# Shaping a minibinder for a Serratia DUF1883 domain-containing protein

Target sequence: MDFLHAQLHLKMGDVVEVHCDRPCTILLMDDAAFAGYTHGQPGRHHGGHCDELPARFTAPADGVWHVVIDAGQFNSALTHSINIYPVN

Starting binder: DLALYARIFAKQRMRNPGRSPDIEEVIEVAEPERRVDEQGRPYYRIRRILRVRRNGREREYPSILNMPAAQFEAAVARQ

Predicted structure:
């Protein structure tokens, strides 16, 4: 894979905050959207969109969610973090 | 070297200055597994548990981090 990926088990309302040390695409996706993303489908995301860093997403439902950090083809030595703020 | 990997991934915690922070930390890191995706591209699969403390309560989040092999290997080399 050419991107950093984290699979997370979240509860609806949990906030996921993502930092990256450079300009990048940061997405939150469900299983179906992630499957499409891994097969080179155009960059639509489900559940969130990065409009500035750090990126913040609220989990729309309980379940498995996929965070993607895609800095293009030069990902070496990328510094990132993924932080979770529980709804309760 | 499991101790090395624990140091790399157990310290991935950031505080958001614009928020009232709960403490988040990586508390467990399994041995990273080198894998190859469907397109033949190498990556590491890292199983970990994130612990978040809020109002004196702790919650654990199972996590799987998949990292491009070049990025993982660069991070190891910097240690």
């Amino acid at each position: 894979m050419d991107f950093l990926h984290a699979q997370l088990h979240l509860k609806m309302g949990d906030v996921v905050e993502v930092h990256c040390d450079r300009p990048c695409t940061i997405l939150l996706m469900d299983d179906a959207a992630f499957a499409g993303y891994t097969h080179g489908q155009p960059g639509r995301h489900h559940g969130g969109h990065c409009d500035e860093l750090p990126a913040r997403f609220t989990a729309p439902a309980d379940g498995v969610w996929h965070v993607v950090i895609d800095a293009g083809q030069f990902n070496s030595a990328l510094t990132h973090s993924i932080n979770i703020y529980p709804v309760n | 070297d499991l101790a090395l990997y624990a140091r790399i991934f157990a310290k991935q915690r950031m505080r958001n200055p614009g928020r009232s922070p709960d403490i988040e930390e990586v508390i467990e890191v399994a041995e990273p597994e080198r894998r190859v995706d469907e397109q033949g591209r190498p990556y590491y699969r890292i199983r970990r548990i994130l612990r978040v403390r809020r109002n004196g309560r702790e919650r654990e989040y199972p996590s799987i981090l998949n990292m491009p092999a070049a990025q993982f290997e660069a991070a190891v080399a910097r240690q």

All structures and binding outcomes here are computed predictions, and none has been measured.

## The binder's fourth strand and surrounding loops

How do Gln12Asn, Arg59Met, Pro68Met and Ala74Tyr affect the starting binder? Gln12 has no steady partner, Arg59 forms a salt bridge with target Asp14, and Pro68 and Ala74 rest against target Phe3 and Ala77, respectively.

The candidate is predicted to underperform badly, with no reliable placement on the target. Losing the salt bridge may contribute, as may crowding by larger side chains.

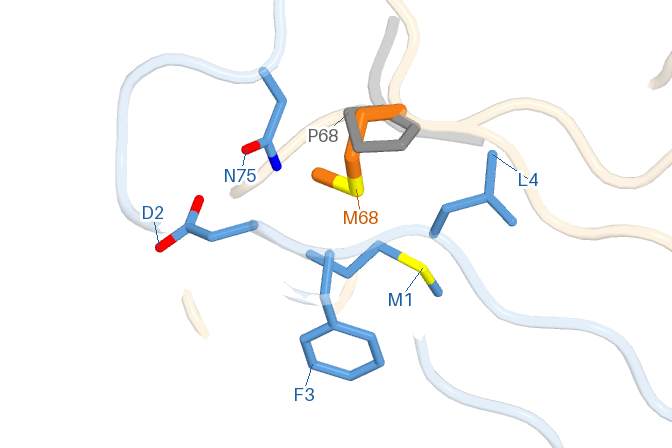
Pro68Met overlaid on the earlier pose near target Asp2 and Phe3, with the old side chain gray, the new one orange and target residues blue. Dashes in these pictures mark polar contacts in a single prediction; the text goes by what most predictions agree on, which may be fewer bonds.

Would Met14Pro and Arg34Val make a stronger or weaker binder? Met14 grazes target Asn83 and Tyr85, while Arg34 makes no lasting contact.

Much weaker, by prediction. No convincing complex forms, which such faint original contacts do not explain.

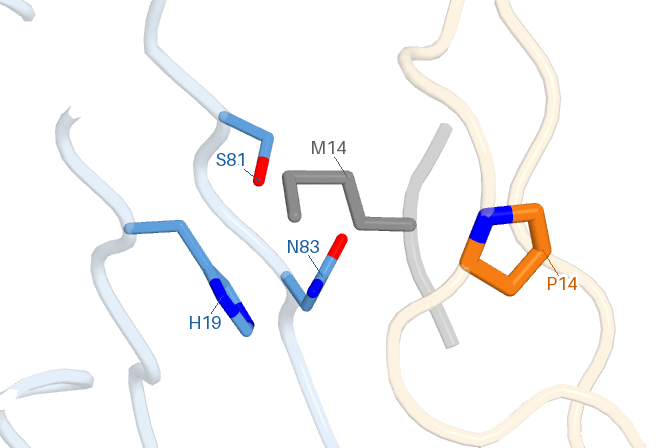
Met14Pro with target His19, Ser81 and Asn83.

Does a candidate with Asn16Arg and Ser63Pro outperform the running best? Asn16 brushes target Glu17, Arg56 and Tyr85, and Ser63 skims target Gln7 and Leu8.

No, it is predicted to do far worse, and its position is uncertain. Proline lacks a backbone NH and may distort the binder's fourth strand, which pairs with the target.

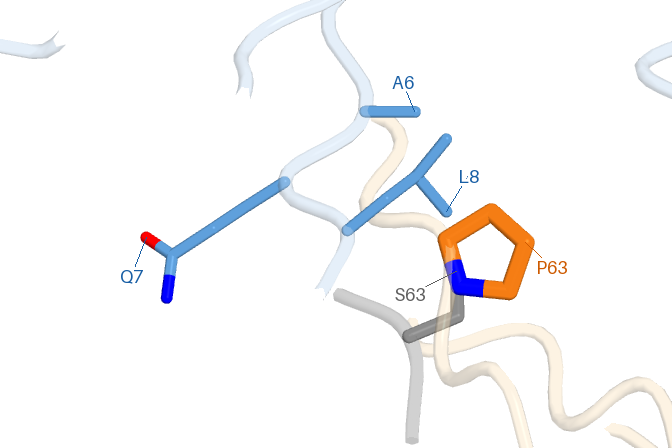
Ser63Pro overlaid on the earlier pose beside target Ala6, Gln7 and Leu8.

What do Gln12Arg and Arg41Glu do to binding? Gln12 is unengaged, while Arg41 lies against target Met1 and forms a salt bridge with target Asp2.

This candidate is expected to bind better and becomes the running best. Arg12 finds no steady partner, and Glu41 only grazes target Met1. The contacts leave the gain unexplained, but that salt bridge appears dispensable.

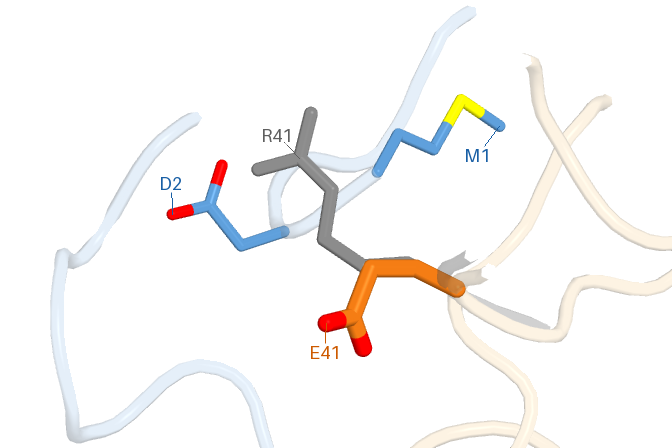
Arg41Glu beside target Met1 and Asp2.

Would Met14Pro with Ile64Thr strengthen or weaken binding? Met14 now has no regular contact, while Ile64 meets target Gln7 through packing and backbone hydrogen bonding.

The pair weakens predicted binding sharply, leaving no dependable pose. The smaller threonine may lose packing, but neither change is tested alone.

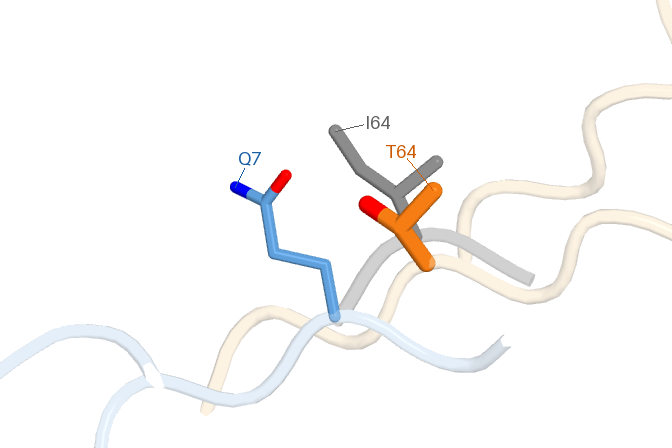
Ile64Thr overlaid on the earlier pose beside target Gln7.

Do Glu24Tyr, Gln39His, Arg59Met and Ile64Asn beat the running best? Glu24 skims target Ile82 to Ile84, Gln39 brushes target Thr38, Arg59 pairs with target Asp14, and Ile64 with target Gln7.

No, the prediction is far poorer, with no settled binding mode. Methionine cannot keep the salt bridge and asparagine suits strands poorly, so either could contribute.

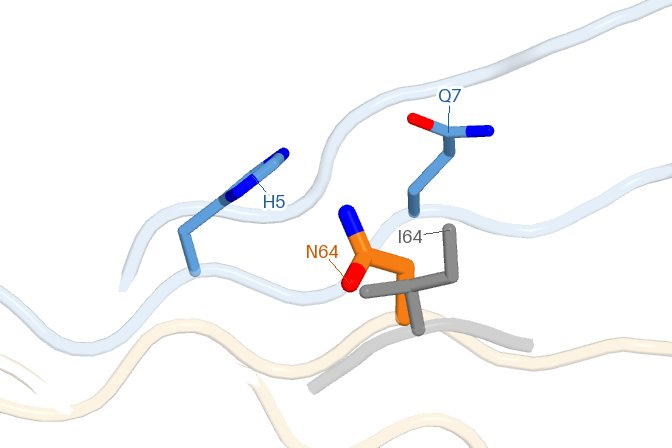
Ile64Asn overlaid on the earlier pose near target His5 and Gln7.

How does the binder fare with Met14Pro and Asn66Asp? Met14 is unengaged, whereas Asn66 touches target Met1 and hydrogen-bonds to target His5, including backbone to backbone.

It is predicted to fall far behind and cannot be placed with confidence. The original contacts offer no clear cause.

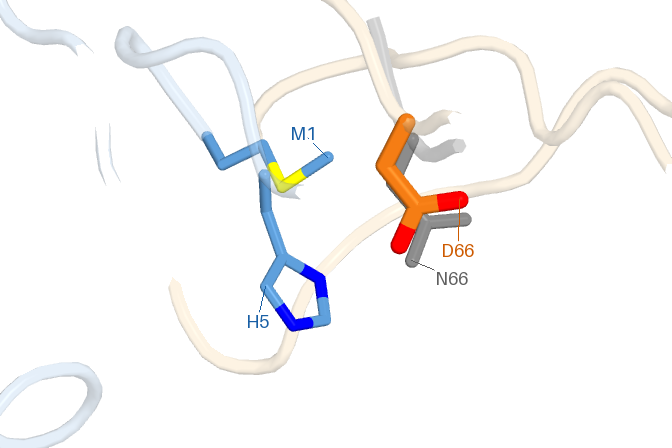
Asn66Asp overlaid on the earlier pose beside target Met1 and His5.

Would you expect stronger or weaker binding from Leu50Val, Val52Leu, Pro62Glu and Ile64Glu? Leu50 grazes target Leu8 and Ile84, Val52 meets target Pro86, and Pro62 and Ile64 pair with the target backbone at His9 and Gln7.

Far weaker in the model, with no trustworthy pose. Neighbouring glutamates on one face of the pairing strand may repel each other and unsettle it.

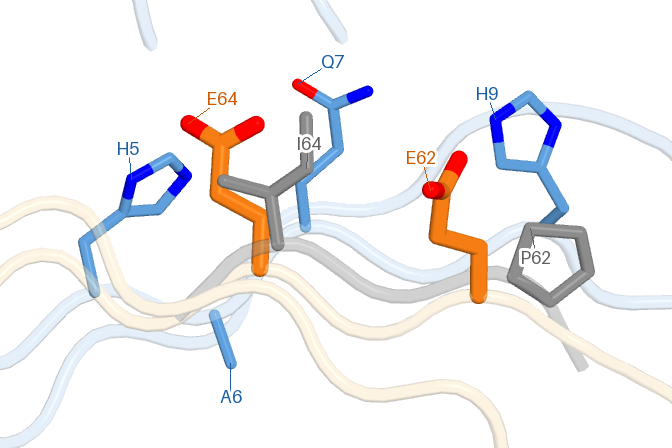
Ile64Glu and Pro62Glu overlaid on the earlier pose near target His5, Gln7 and His9.

Does combining Lys11Val, Met14Pro and Asn66Asp improve on the running best? Of the old residues, only Asn66 steadily touches the target, at Met1 and His5.

Yes, predicted binding improves, and all three changes carry forward. Asp66 keeps those contacts, Val11 brushes target Asn83, and Pro14 has no steady partner. The same candidate without Lys11Val does far worse, so valine makes the difference in this setting, though its light contact hardly explains why.

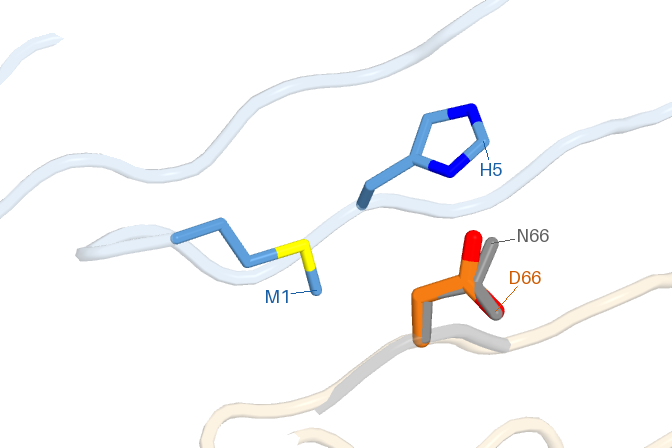
Asn66Asp beside target Met1 and His5.

What follows from Arg13Lys, Glu24Lys, Arg57Ile and Pro68Ile? Arg13 and Glu24 touch target Asn83, with Glu24 also bonding to the backbone of target Ile84. Arg57 meets target Asn88, and Pro68 sits against target Asp2 and Phe3.

Predicted binding drops steeply, and no clear pose emerges. Reversing the charge at binder position 24 or losing the proline ring could be responsible.

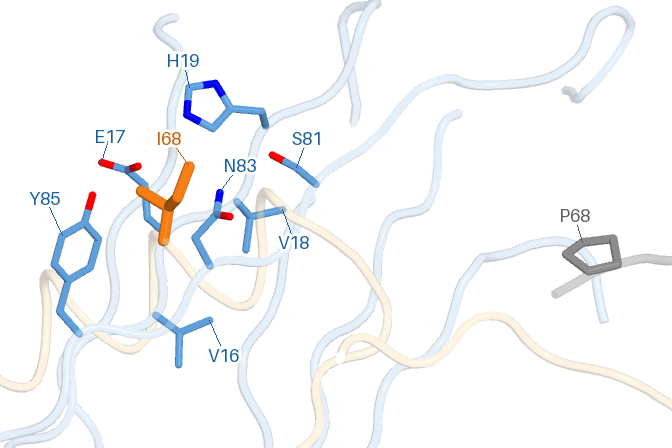
Pro68Ile overlaid on the earlier pose, with target residues including Glu17, His19 and Asn83.

Would Val11Lys, Ser63Ala, Ile64Thr and Asp66Glu tighten or loosen binding? Val11 grazes target Asn83, Ser63 skims target Gln7 and Leu8, and Ile64 and Asp66 pair with target Gln7 and His5.

They are predicted to tighten it, giving a new running best. Lys11 loses its light contact and Ala63 stays marginal. Thr64 sheds its packing, but it and Glu66 preserve the backbone pairing, which now reaches binder Pro62 and target His9. Binder Leu65 also meets target Ala6. A better-seated strand may explain the gain, though no single change can claim it.

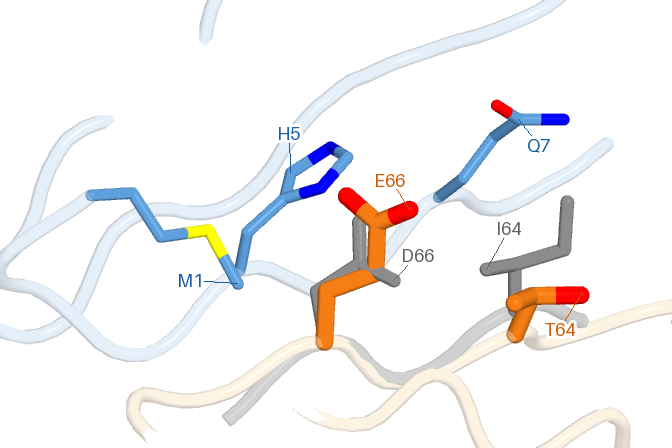
Asp66Glu and Ile64Thr with target Met1, His5 and Gln7.

## The target's C-terminal strand and the interface rim

Can Glu38Leu, Arg57Tyr, Arg59Met and Gln71Ile outdo the running best? Glu38 hydrogen-bonds to target His39, Arg57 touches target Asn88, Arg59 pairs with target Asp14, and Gln71 meets target Asn75 and Ser76.

No, the candidate is modelled as far weaker, without a credible pose. These more hydrophobic side chains probably suit the polar partners poorly.

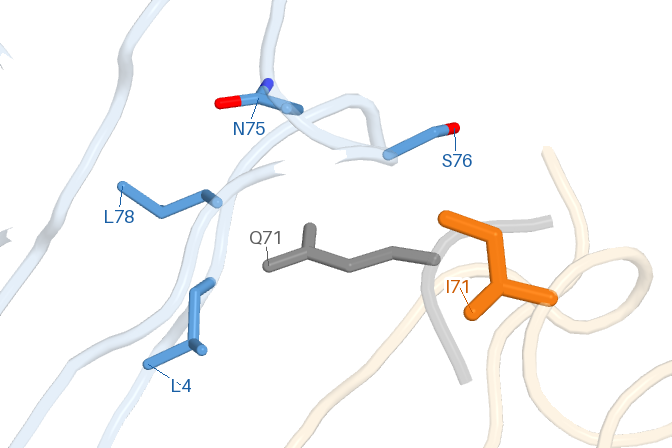
Gln71Ile overlaid on the earlier pose near target Leu4, Asn75, Ser76 and Leu78.

How do Lys11Val and Arg13Phe affect the binder? Lys11 has no stable contact, and Arg13 only brushes target Tyr85.

The candidate is predicted to outperform the running best and replaces it. Val11 nestles against target Ile82, and Phe13 against target Ile84 and Pro86. Nearby, binder Phe9 and Ala10 engage target His80. Together, the new side chains probably cover a hydrophobic patch and hold their loop along the target's strand.

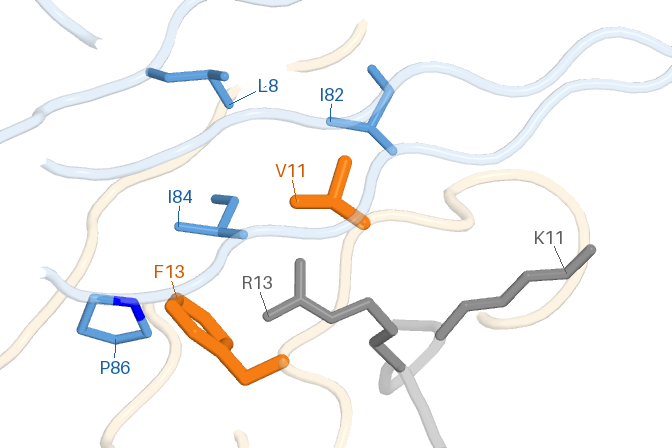
Lys11Val and Arg13Phe near target Leu8, Ile82, Ile84 and Pro86, with the old binder overlaid on the new pose.

Is the binder stronger or weaker with Val11Lys, Arg12His, Arg15Gln and Asn16Val? Val11 covers target Ile82, and Arg12 now pairs with the target backbone at Ile82 and Ile84 while bonding to target Asn83. Arg15 and Asn16 lack steady partners.

Much weaker, the model predicts, and the binder shifts. Lys11 disengages, Gln15 stays free, and His12 and Val16 merely graze target Thr79 and His19. Losing the loop's backbone pairing is a likely cause.

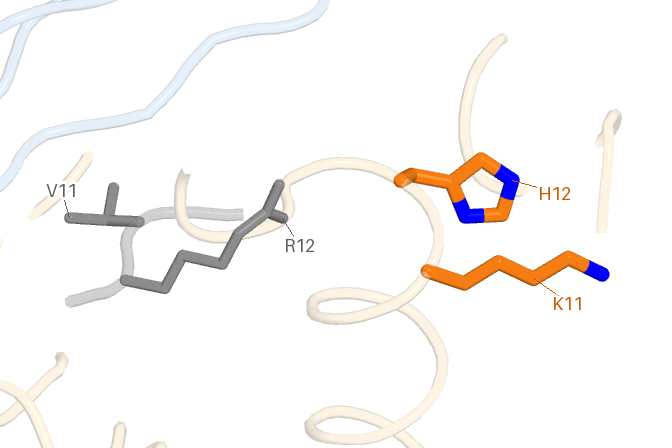
Arg12His and Val11Lys, with the old binder overlaid on the new pose and no target residue near enough to draw.

Do Ile8Gln and Pro68Asn surpass the running best? Ile8 skims target His80, and Pro68 rests on target Asp2 and Phe3.

No, predicted binding is far worse. Gln8 has no steady contact, and Asn68 trades the packing for a hydrogen bond to the backbone of target Met1. Binder Arg54 and Pro62 lose their bonds to target Pro86 and His9. Although binder Val11 gains packing, proline may have helped seat the fourth strand.

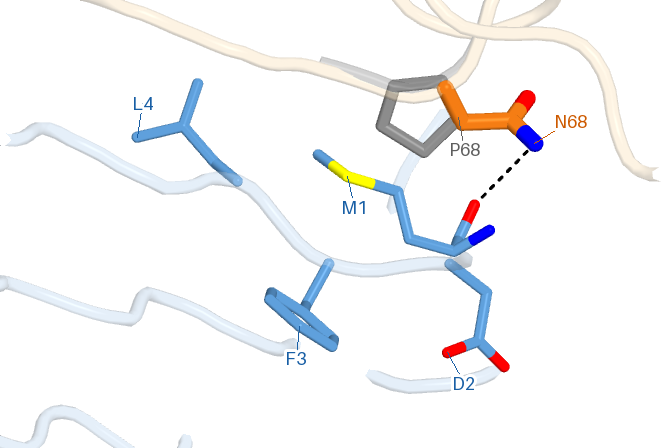
Pro68Asn beside target Met1, Asp2, Phe3 and Leu4.

What is the effect of Phe9Tyr, Ala10Gln, Glu41Met and Pro68Tyr? Phe9 bonds through its backbone to target His80, and Ala10 fits against target His80 and Ser81 while pairing with target Ile82. Glu41 grazes target Met1, and Pro68 touches target Asp2 and Phe3.

The candidate is expected to underperform severely, and its placement is unresolved. Larger side chains at binder positions 10 and 68 may not fit.

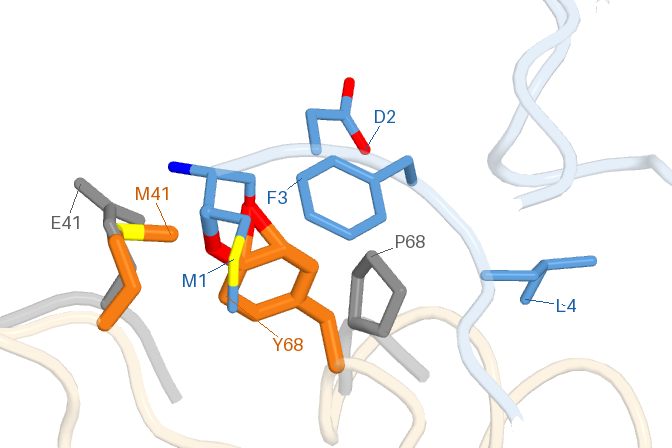
Pro68Tyr and Glu41Met with target Met1, Asp2, Phe3 and Leu4.

## The whole interface

The best design carries Lys11Val, Gln12Arg, Arg13Phe, Met14Pro, Arg41Glu, Ser63Ala, Ile64Thr and Asn66Glu. It is predicted to bind far better than the start, through a confidently modelled interface.

Final binder: DLALYARIFAVRFPRNPGRSPDIEEVIEVAEPERRVDEQGEPYYRIRRILRVRRNGREREYPATLEMPAAQFEAAVARQ

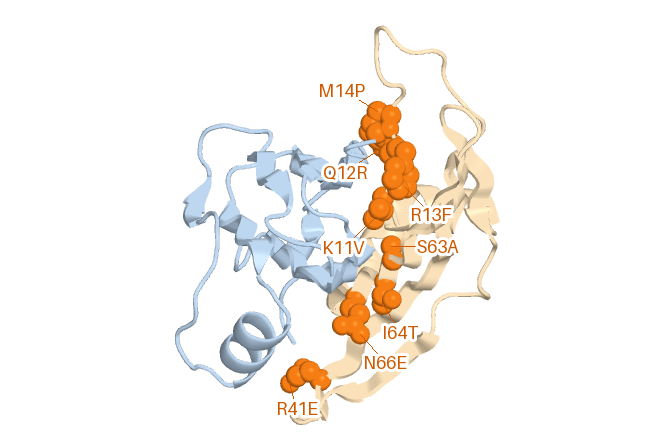
The final complex, with the target pale blue, the binder pale orange and side chains that differ from the start as orange spheres.

What, then, does this target want? The predictions favor backbone pairing with strands near both of its ends. Binder Thr64 and Glu66 pair with target Gln7 and His5, supported by hydrophobic Leu65 against target Leu4 and Ala6. Binder Ala10 and Arg12 pair with target Ile82 and Ile84, where the favored pattern is a small binder residue at 10 and hydrophobic ones at 11 and 13.

They also favor keeping binder Arg59 opposite target Asp14 and binder Pro68 against target Phe3, while avoiding proline at binder position 63 and asparagine or glutamate at 64. These cautions come from grouped changes, so they are tentative: Met14Pro and Ile64Thr each appear in candidates predicted to be far weaker, yet both belong to the best design.